Tuning a Nanobody Against a Streptomyces DUF952 Protein

The starting design is a 118-residue nanobody that rests its three CDR loops on a largely nonpolar patch of a DUF952 domain-containing protein from Streptomyces. Every structure and binding outcome described here is computed, not measured.

Target sequence: MIFHVVPLDDWLLAPDRPYSPRVLAEGGFIPCTAYESQALAIADTRFREAVGPVMTLMIDEHRLDARLRWEPSPQIYGRINRSAVAGMLEVERDHEGRALALAVWS

Starting nanobody: QVQLVESGGGLVQPGGSLRLSCVASGFTSRNYLDNWFRQAPGKEREFVAGVLSRGGRTYYADSVKGRFTVSRDDAKNTVYLQMNSLKPEDTGVYYCKRVDIIDGKGLWGQGTQVTVSS

Predicted starting complex, target first:
Amino acid sequence: MIFHVVPLDDWLLAPDRPYSPRVLAEGGFIPCTAYESQALAIADTRFREAVGPVMTLMIDEHRLDARLRWEPSPQIYGRINRSAVAGMLEVERDHEGRALALAVWS
Amino acid sequence: QVQLVESGGGLVQPGGSLRLSCVASGFTSRNYLDNWFRQAPGKEREFVAGVLSRGGRTYYADSVKGRFTVSRDDAKNTVYLQMNSLKPEDTGVYYCKRVDIIDGKGLWGQGTQVTVSS
């Protein structure tokens, strides 16, 4: 199980296609984390000003179509097929946008 | 069969209030986002407010913060939009949309007309 932080609006923008974040187009891969604590830290540092829900994708690496490399963190070299997402965690944020916890959505 | 049905629209004077309802039926998903959108004549459909199915966290467009409140009644499978301090620029057709947040599949309601006119 690997993790990727995403604004929910971005995840939902083109739901009939594999997920292709801006970071993939700009850097050639999608950076992920091996642990929830690392995902929470990314949400706290990079998503404080997000207006809508911020989610952490729970990605089953065995269901992923794109190539996964560990350098040393997991990096996805391609789009994320939506069938690879096993679940989501909601990033709980305070009034300043600080990421406080990840809430399980089963 | 799944559907969303909006109701509660109407004609109201500036400063007035309306409460919109969106009744959902036939859905089995527990992981959804319910959004309200609106569309004025000649304009694109815009986000108004939303609520997540779990945790009840709500989100608002800047133009409606402090005036509109989105809420849910799980027993009735209904999403509400309480609209207070209505302005002429709030005029439009209001749509609810439910999206399964895992696969991104969504369904729109038919819309309900809100007209704010002096």

Numbering is sequential along each chain. Asn31 of CDR1 and Leu52 and Arg54 of CDR2 gather around the target's Trp105, while Tyr59 covers a target loop at Gly52 and Pro53. In CDR3, Val99, Ile101 and Ile102 meet the target's helix (Leu8, Trp11, Leu12) and strand (Gly87, Met88). Each round mutates the baseline, the best nanobody so far.

Round 1 tests Val99Asn, where the CDR3 valine lies against the target's Leu12. Predicted affinity increases greatly, and the variant becomes the baseline. Asparagine keeps that contact, and elsewhere the binder's Arg57 gains a salt bridge to target Glu92. A polar group may suit this spot, though the contacts do not show why.

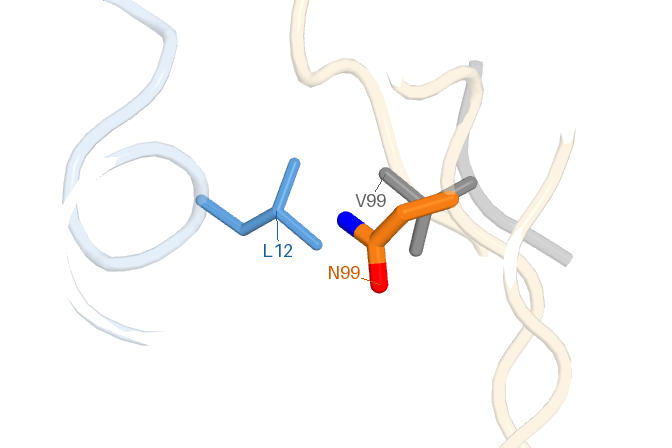
Val99Asn beside target Leu12, with the old side chain gray, the new one orange and target residues blue. Only one of the repeated predictions is pictured each time, with dashes for its possible hydrogen bonds; the discussion ignores those that don't recur across predictions.

Round 2 combines Arg54Thr/Asp103Glu. The arginine rests on target Trp105, and the CDR3 aspartate grazes target Pro15 and Arg82. The pair is expected to hurt badly and is dropped. Both contact patterns survive, and Tyr59 gains a hydrogen bond to target Glu90. Threonine may cover less of the tryptophan ring, but neither mutation is isolated.

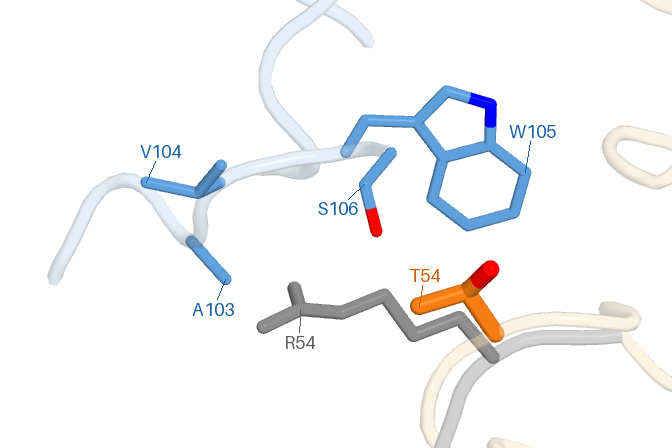
Arg54Thr near target Ala103, Val104, Trp105 and Ser106.

In round 3, Ile102Met replaces a residue that touches target Gly87 and Met88 and hydrogen-bonds to Trp11 through its backbone. Predicted affinity is essentially unchanged, so the baseline stands. Methionine retains only the Met88 contact, a loss that apparently costs little.

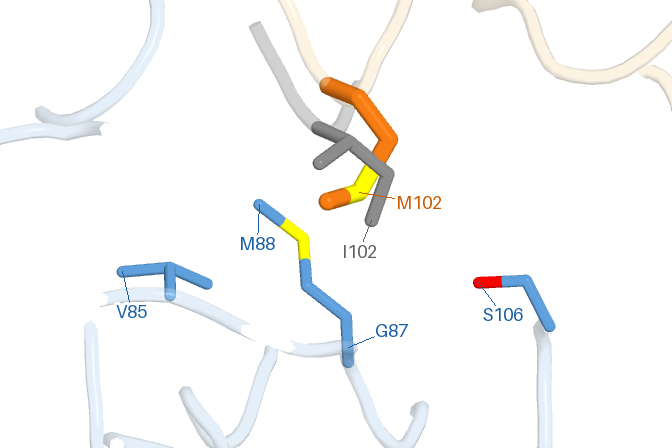
Ile102Met near target Val85, Gly87, Met88 and Ser106.

Round 4 tries Tyr59Leu/Asp103Asn, changing the ring over target Gly52 and Pro53 and the aspartate at the rim. The variant is predicted to bind far worse and is discarded. It has no reliable placement on the target. Aromatic rings sit well against glycine and proline, so losing tyrosine is one plausible cause.

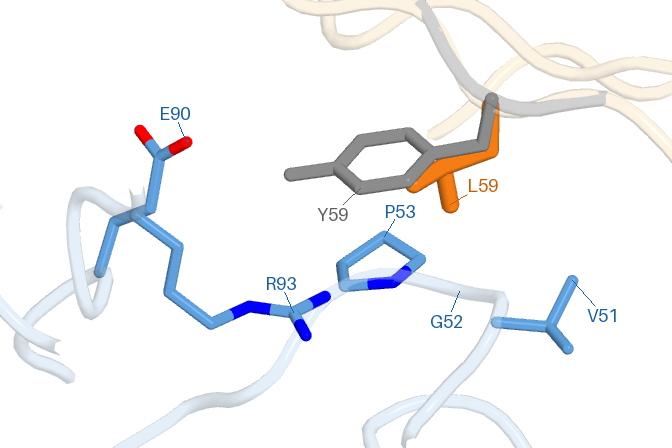
Tyr59Leu, laid onto the earlier pose, near target Val51, Gly52, Pro53, Glu90 and Arg93.

Round 5 makes Leu52Val, shortening a CDR2 residue that spans target Pro53, Glu90 and Trp105. It is inferior by the score, and leucine stays. Valine still meets Pro53 and Trp105 but not Glu90, suggesting that it fills the space less completely.

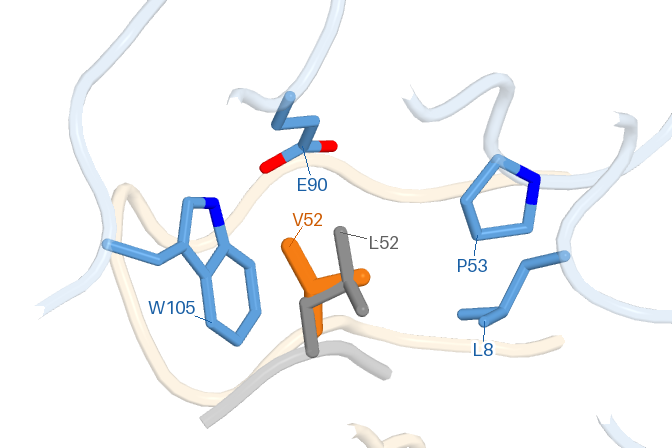
Leu52Val among target Leu8, Pro53, Glu90 and Trp105.

Arg54Asn/Asn99Asp, in round 6, alters the residues facing target Trp105 and Leu12. Predicted affinity decreases sharply, and neither mutation is kept. No dependable pose emerges. Trading a positive charge for a negative one may be costly against this acidic target, as may placing aspartate beside a leucine.

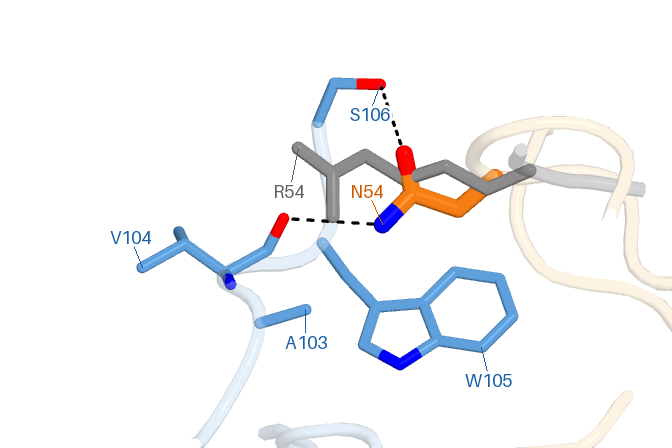
Arg54Asn with target Ala103, Val104, Trp105 and Ser106.

Round 7 tests Leu33Val/Ile102Met. Leu33, in CDR1, touches target Leu8, while Ile102 lies on the Gly87–Met88 strand. The pair is expected to help, and both enter the baseline. Valine keeps the Leu8 contact, and methionine reaches Val85, Gly87 and Met88, though without the Trp11 hydrogen bond. Since Ile102Met alone was neutral, the gain probably comes from the smaller valine or from the combination.

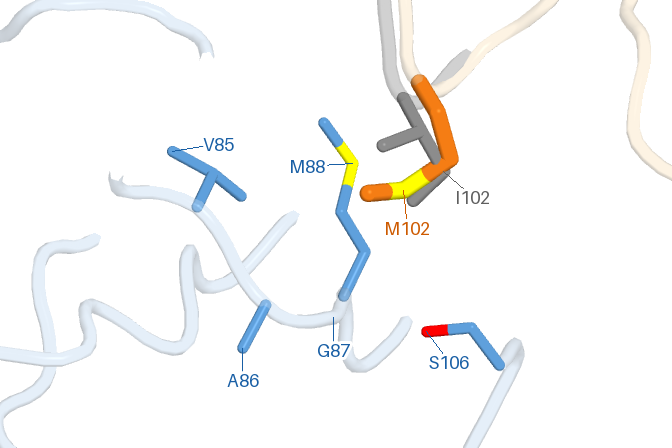
Ile102Met along target residues Val85 to Met88, with Ser106.

Round 8 introduces Arg57Leu/Ile101Val. In this baseline Arg57 forms a salt bridge with target Glu90; Ile101 contacts Leu8, Met88 and Trp105, and its backbone bonds to Trp11. The variant is superior by the score and is carried forward. Leu57 settles on target Pro53, Val101 preserves all the isoleucine's contacts, and Met102 gains a backbone bond to Trp11. Nonpolar packing may be worth more than the salt bridge, although the two mutations cannot be separated.

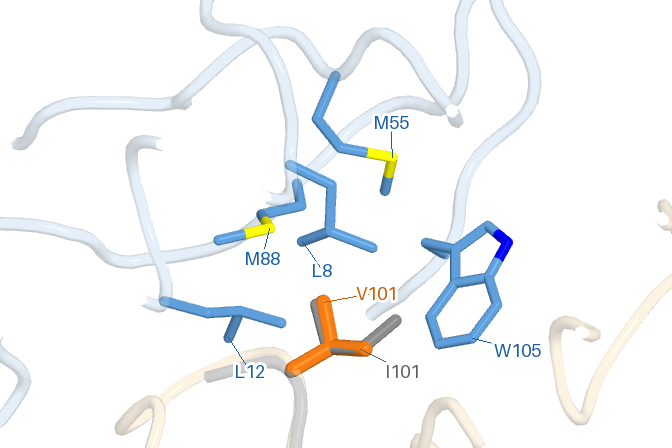
Ile101Val among target Leu8, Leu12, Met55, Met88 and Trp105.

Round 9 applies Tyr59Trp/Asp103Ser to the ring on the target's Gly52–Pro53 loop and the aspartate skimming Pro15 and Arg82. The variant is predicted to bind about as well and is not adopted. Tryptophan extends to target Val51, while serine remains peripheral. A larger ring seems tolerated, with no evident benefit.

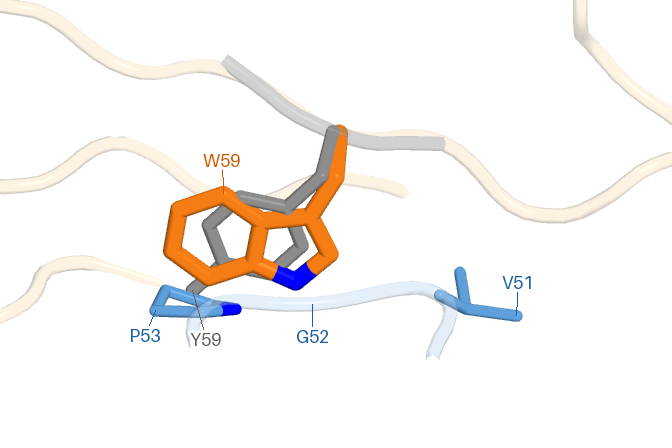
Tyr59Trp over target Val51, Gly52 and Pro53.

In round 10, Leu52Phe/Leu57Gln replaces two leucines on target Pro53, the first of which also touches Trp105. The mutations are expected to hurt severely, so both leucines remain. The binding pose becomes uncertain. Phenylalanine may be too bulky, or glutamine too polar for the proline surface.

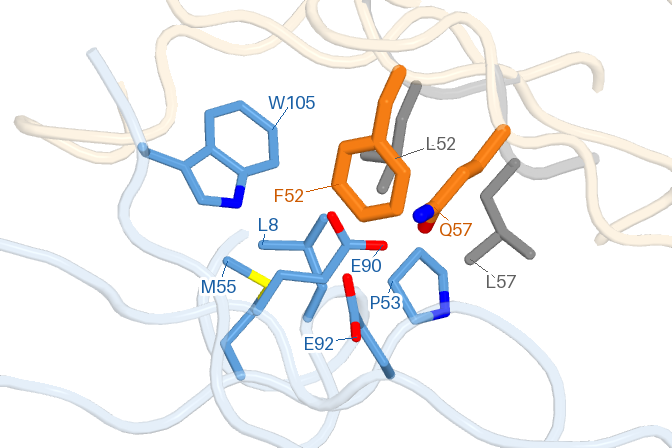
Leu52Phe/Leu57Gln near target Leu8, Pro53, Met55, Glu90, Glu92 and Trp105.

Round 11 tries Arg54Trp/Lys105Phe. Arg54 lies on target Trp105, whereas the binder's own Lys105, in CDR3, only brushes target Pro15. The result is far inferior by the score and is set aside. Trp54 touches Trp105 and hydrogen-bonds to Glu90, Met102 also reaches Trp105, and Phe105 stays marginal. However, Leu52 loses Trp105, Leu57 loses Pro53 and Val101 loses Leu8, so the added bulk appears to disturb neighboring packing.

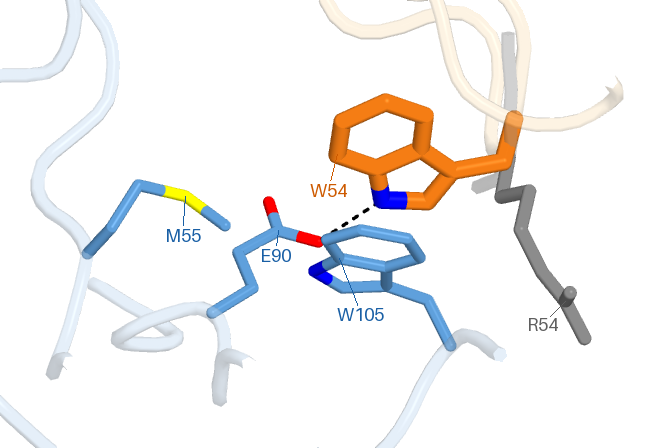
Arg54Trp near target Met55, Glu90 and Trp105.

Round 12 makes Asn31Leu, at the CDR1 contact with target Trp105. Predicted affinity decreases steeply, and asparagine is retained. Leucine still touches the tryptophan, so the contacts leave the loss unexplained. The amide may support the loop's shape or favor partial exposure to water.

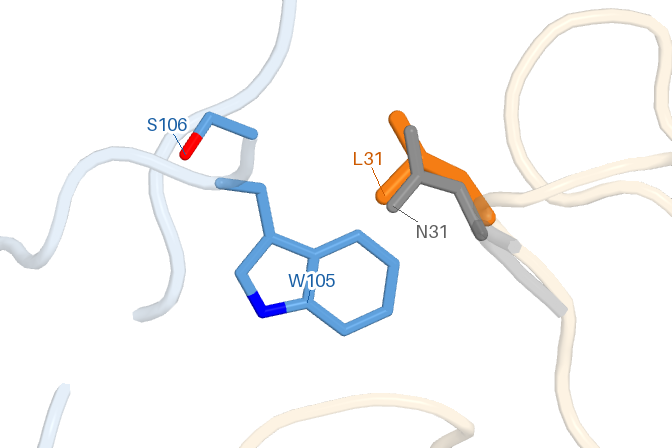
Asn31Leu beside target Trp105 and Ser106.

Round 13 pairs Tyr32Val/Tyr59Asp. Tyr32, in CDR1, has only slight contact with target Trp105, and Tyr59 covers Gly52 and Pro53. The variant is predicted to bind much worse and is rejected. The nanobody adopts a different pose, with Val32 making no lasting contact and Asp59 meeting target Leu13 and Ala14 and forming a salt bridge with Arg17. Removing the rings probably undermines the original orientation.

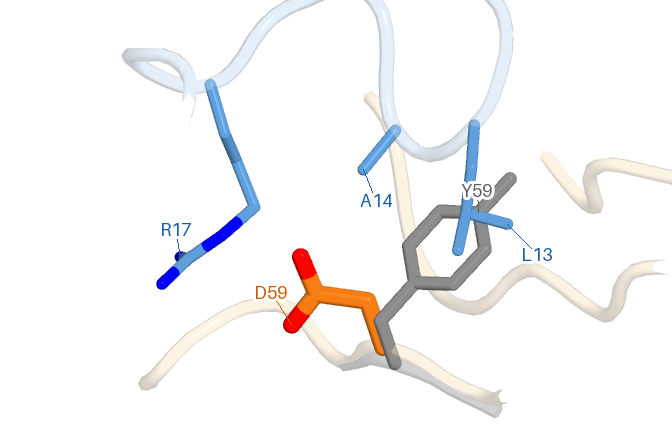
Tyr59Asp near target Leu13, Ala14 and Arg17, with the old binder laid onto the new pose.

Round 14 tests Leu52Ser/Met102Ile. Leucine bridges target Pro53 and Trp105; methionine contacts Gly87 and Met88 and bonds to Trp11. By the score this pair is greatly inferior, and the baseline holds. The model finds no convincing pose. Isoleucine served at 102 in earlier designs, making the small, polar serine the likelier cause.

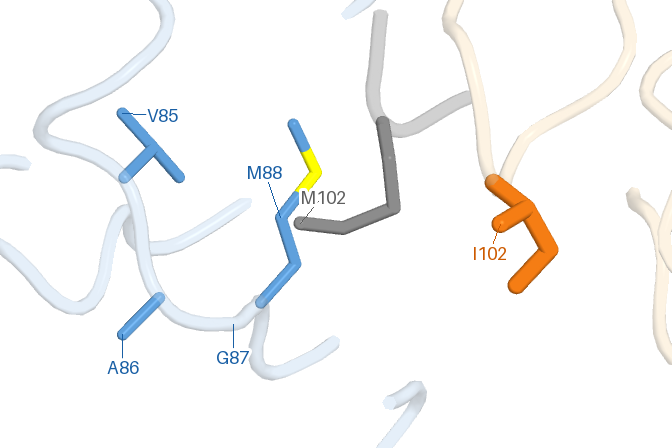
Met102Ile, laid onto the earlier pose, along target residues Val85 to Met88.

Round 15 makes Arg30Ile, at a CDR1 position with no persistent target contact. It is expected neither to help nor to hurt, and arginine stays. Isoleucine is equally detached, which probably explains the indifference.

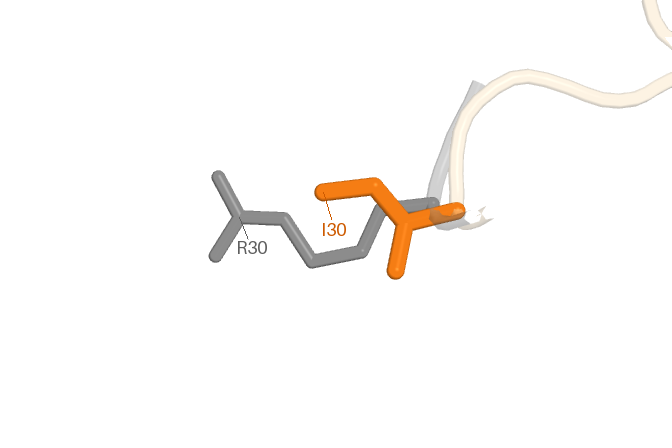
Arg30Ile, with no target residue close enough to draw.

In round 16, Leu52Ser/Ser53Ile changes the leucine between target Pro53 and Trp105 and a neighboring serine that grazes Trp105. Predicted affinity decreases greatly, and the pair is abandoned. Again there is no trustworthy pose. Both Ser52 variants carry a second mutation, but together with Leu52Val they suggest that this position needs leucine's nonpolar volume.

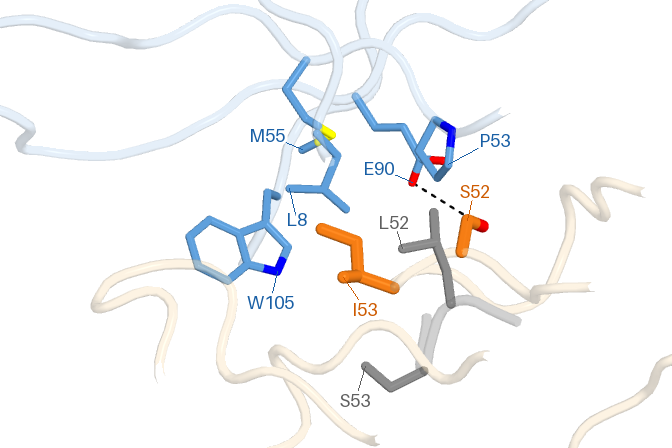
Leu52Ser/Ser53Ile near target Leu8, Pro53, Met55, Glu90 and Trp105.

Round 17 combines Arg54Lys/Asp103Ser, at the contact with target Trp105 and at the rim near Pro15 and Arg82. The variant is predicted to bind better and becomes the baseline. Lys54 still lies on Trp105 and adds hydrogen bonding that involves both residues' backbones, while Ser103 remains peripheral. Lysine preserves a long, positively charged side chain suited to an aromatic ring, a plausible but not isolated source of the gain.

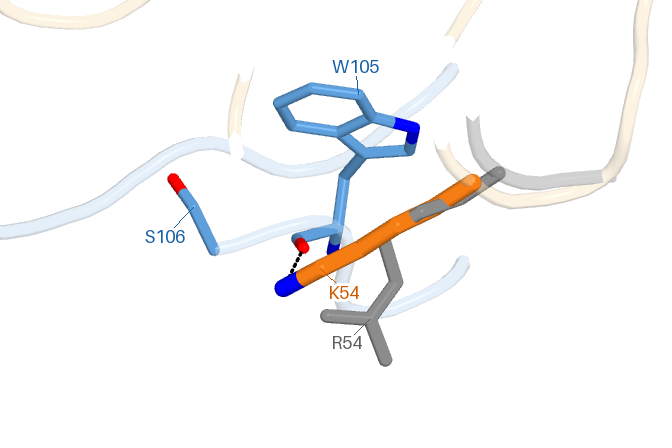
Arg54Lys beside target Trp105 and Ser106.

Round 18 tries Lys54Tyr/Gly104Ile. The lysine contacts and hydrogen-bonds to target Trp105, and the CDR3 glycine lightly touches target Leu12 and Pro15. The pair is expected to hurt greatly and is not kept. No pose can be assigned with confidence. Tyrosine may crowd the site, or isoleucine may restrict a loop that relies on glycine's flexibility.

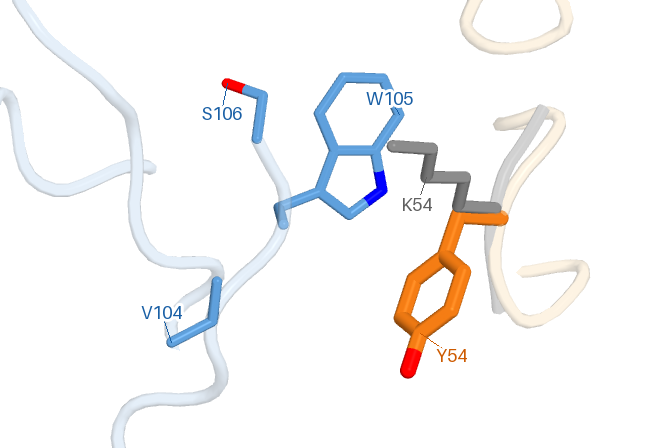
Lys54Tyr, laid onto the earlier pose, near target Val104, Trp105 and Ser106.

The best design is the round 17 variant, which carries Leu33Val/Arg54Lys/Arg57Leu/Val99Asn/Ile101Val/Ile102Met/Asp103Ser. It is predicted to bind far better than the start, with a confidently modelled interface that includes a salt bridge from binder Lys105 to target Asp16.

Final nanobody: QVQLVESGGGLVQPGGSLRLSCVASGFTSRNYVDNWFRQAPGKEREFVAGVLSKGGLTYYADSVKGRFTVSRDDAKNTVYLQMNSLKPEDTGVYYCKRNDVMSGKGLWGQGTQVTVSS

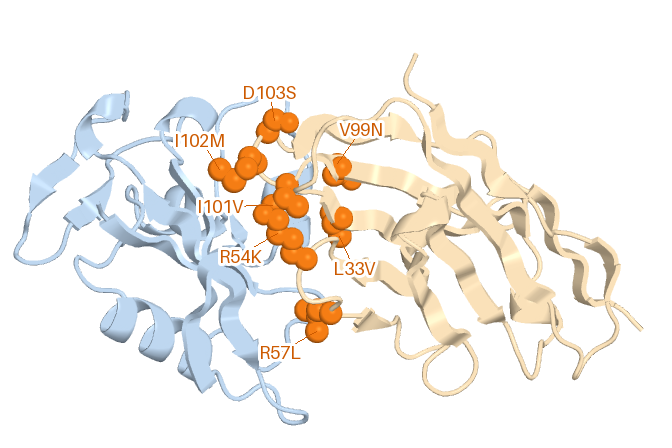
The final complex, with the target pale blue, the binder pale orange and side chains that differ from the start as orange spheres.

Against this target, the predictions favor closely fitted nonpolar packing with a few specific polar residues. Around target Trp105, they favor asparagine at binder position 31, leucine at 52 and a long, positively charged residue at 54, with lysine in the best design. The target's Gly52–Pro53 loop suits leucine at 57 and an aromatic ring at 59. Along the helix and strand, the favored set is valine at 33 and 101, asparagine at 99 and methionine at 102, with the backbones of 101 and 102 bonded to Trp11. Position 30 appears tolerant, and 103 contributes little contact.

The predictions disfavor shrinking Leu52 and making Asn31 hydrophobic. With less certainty, because these mutations came in pairs, they also disfavor phenylalanine at 52, short or aromatic residues at 54, aspartate at 99 and loss of the ring at 59. A new hydrogen bond or salt bridge is no assurance of better predicted binding, especially when the surrounding packing is lost.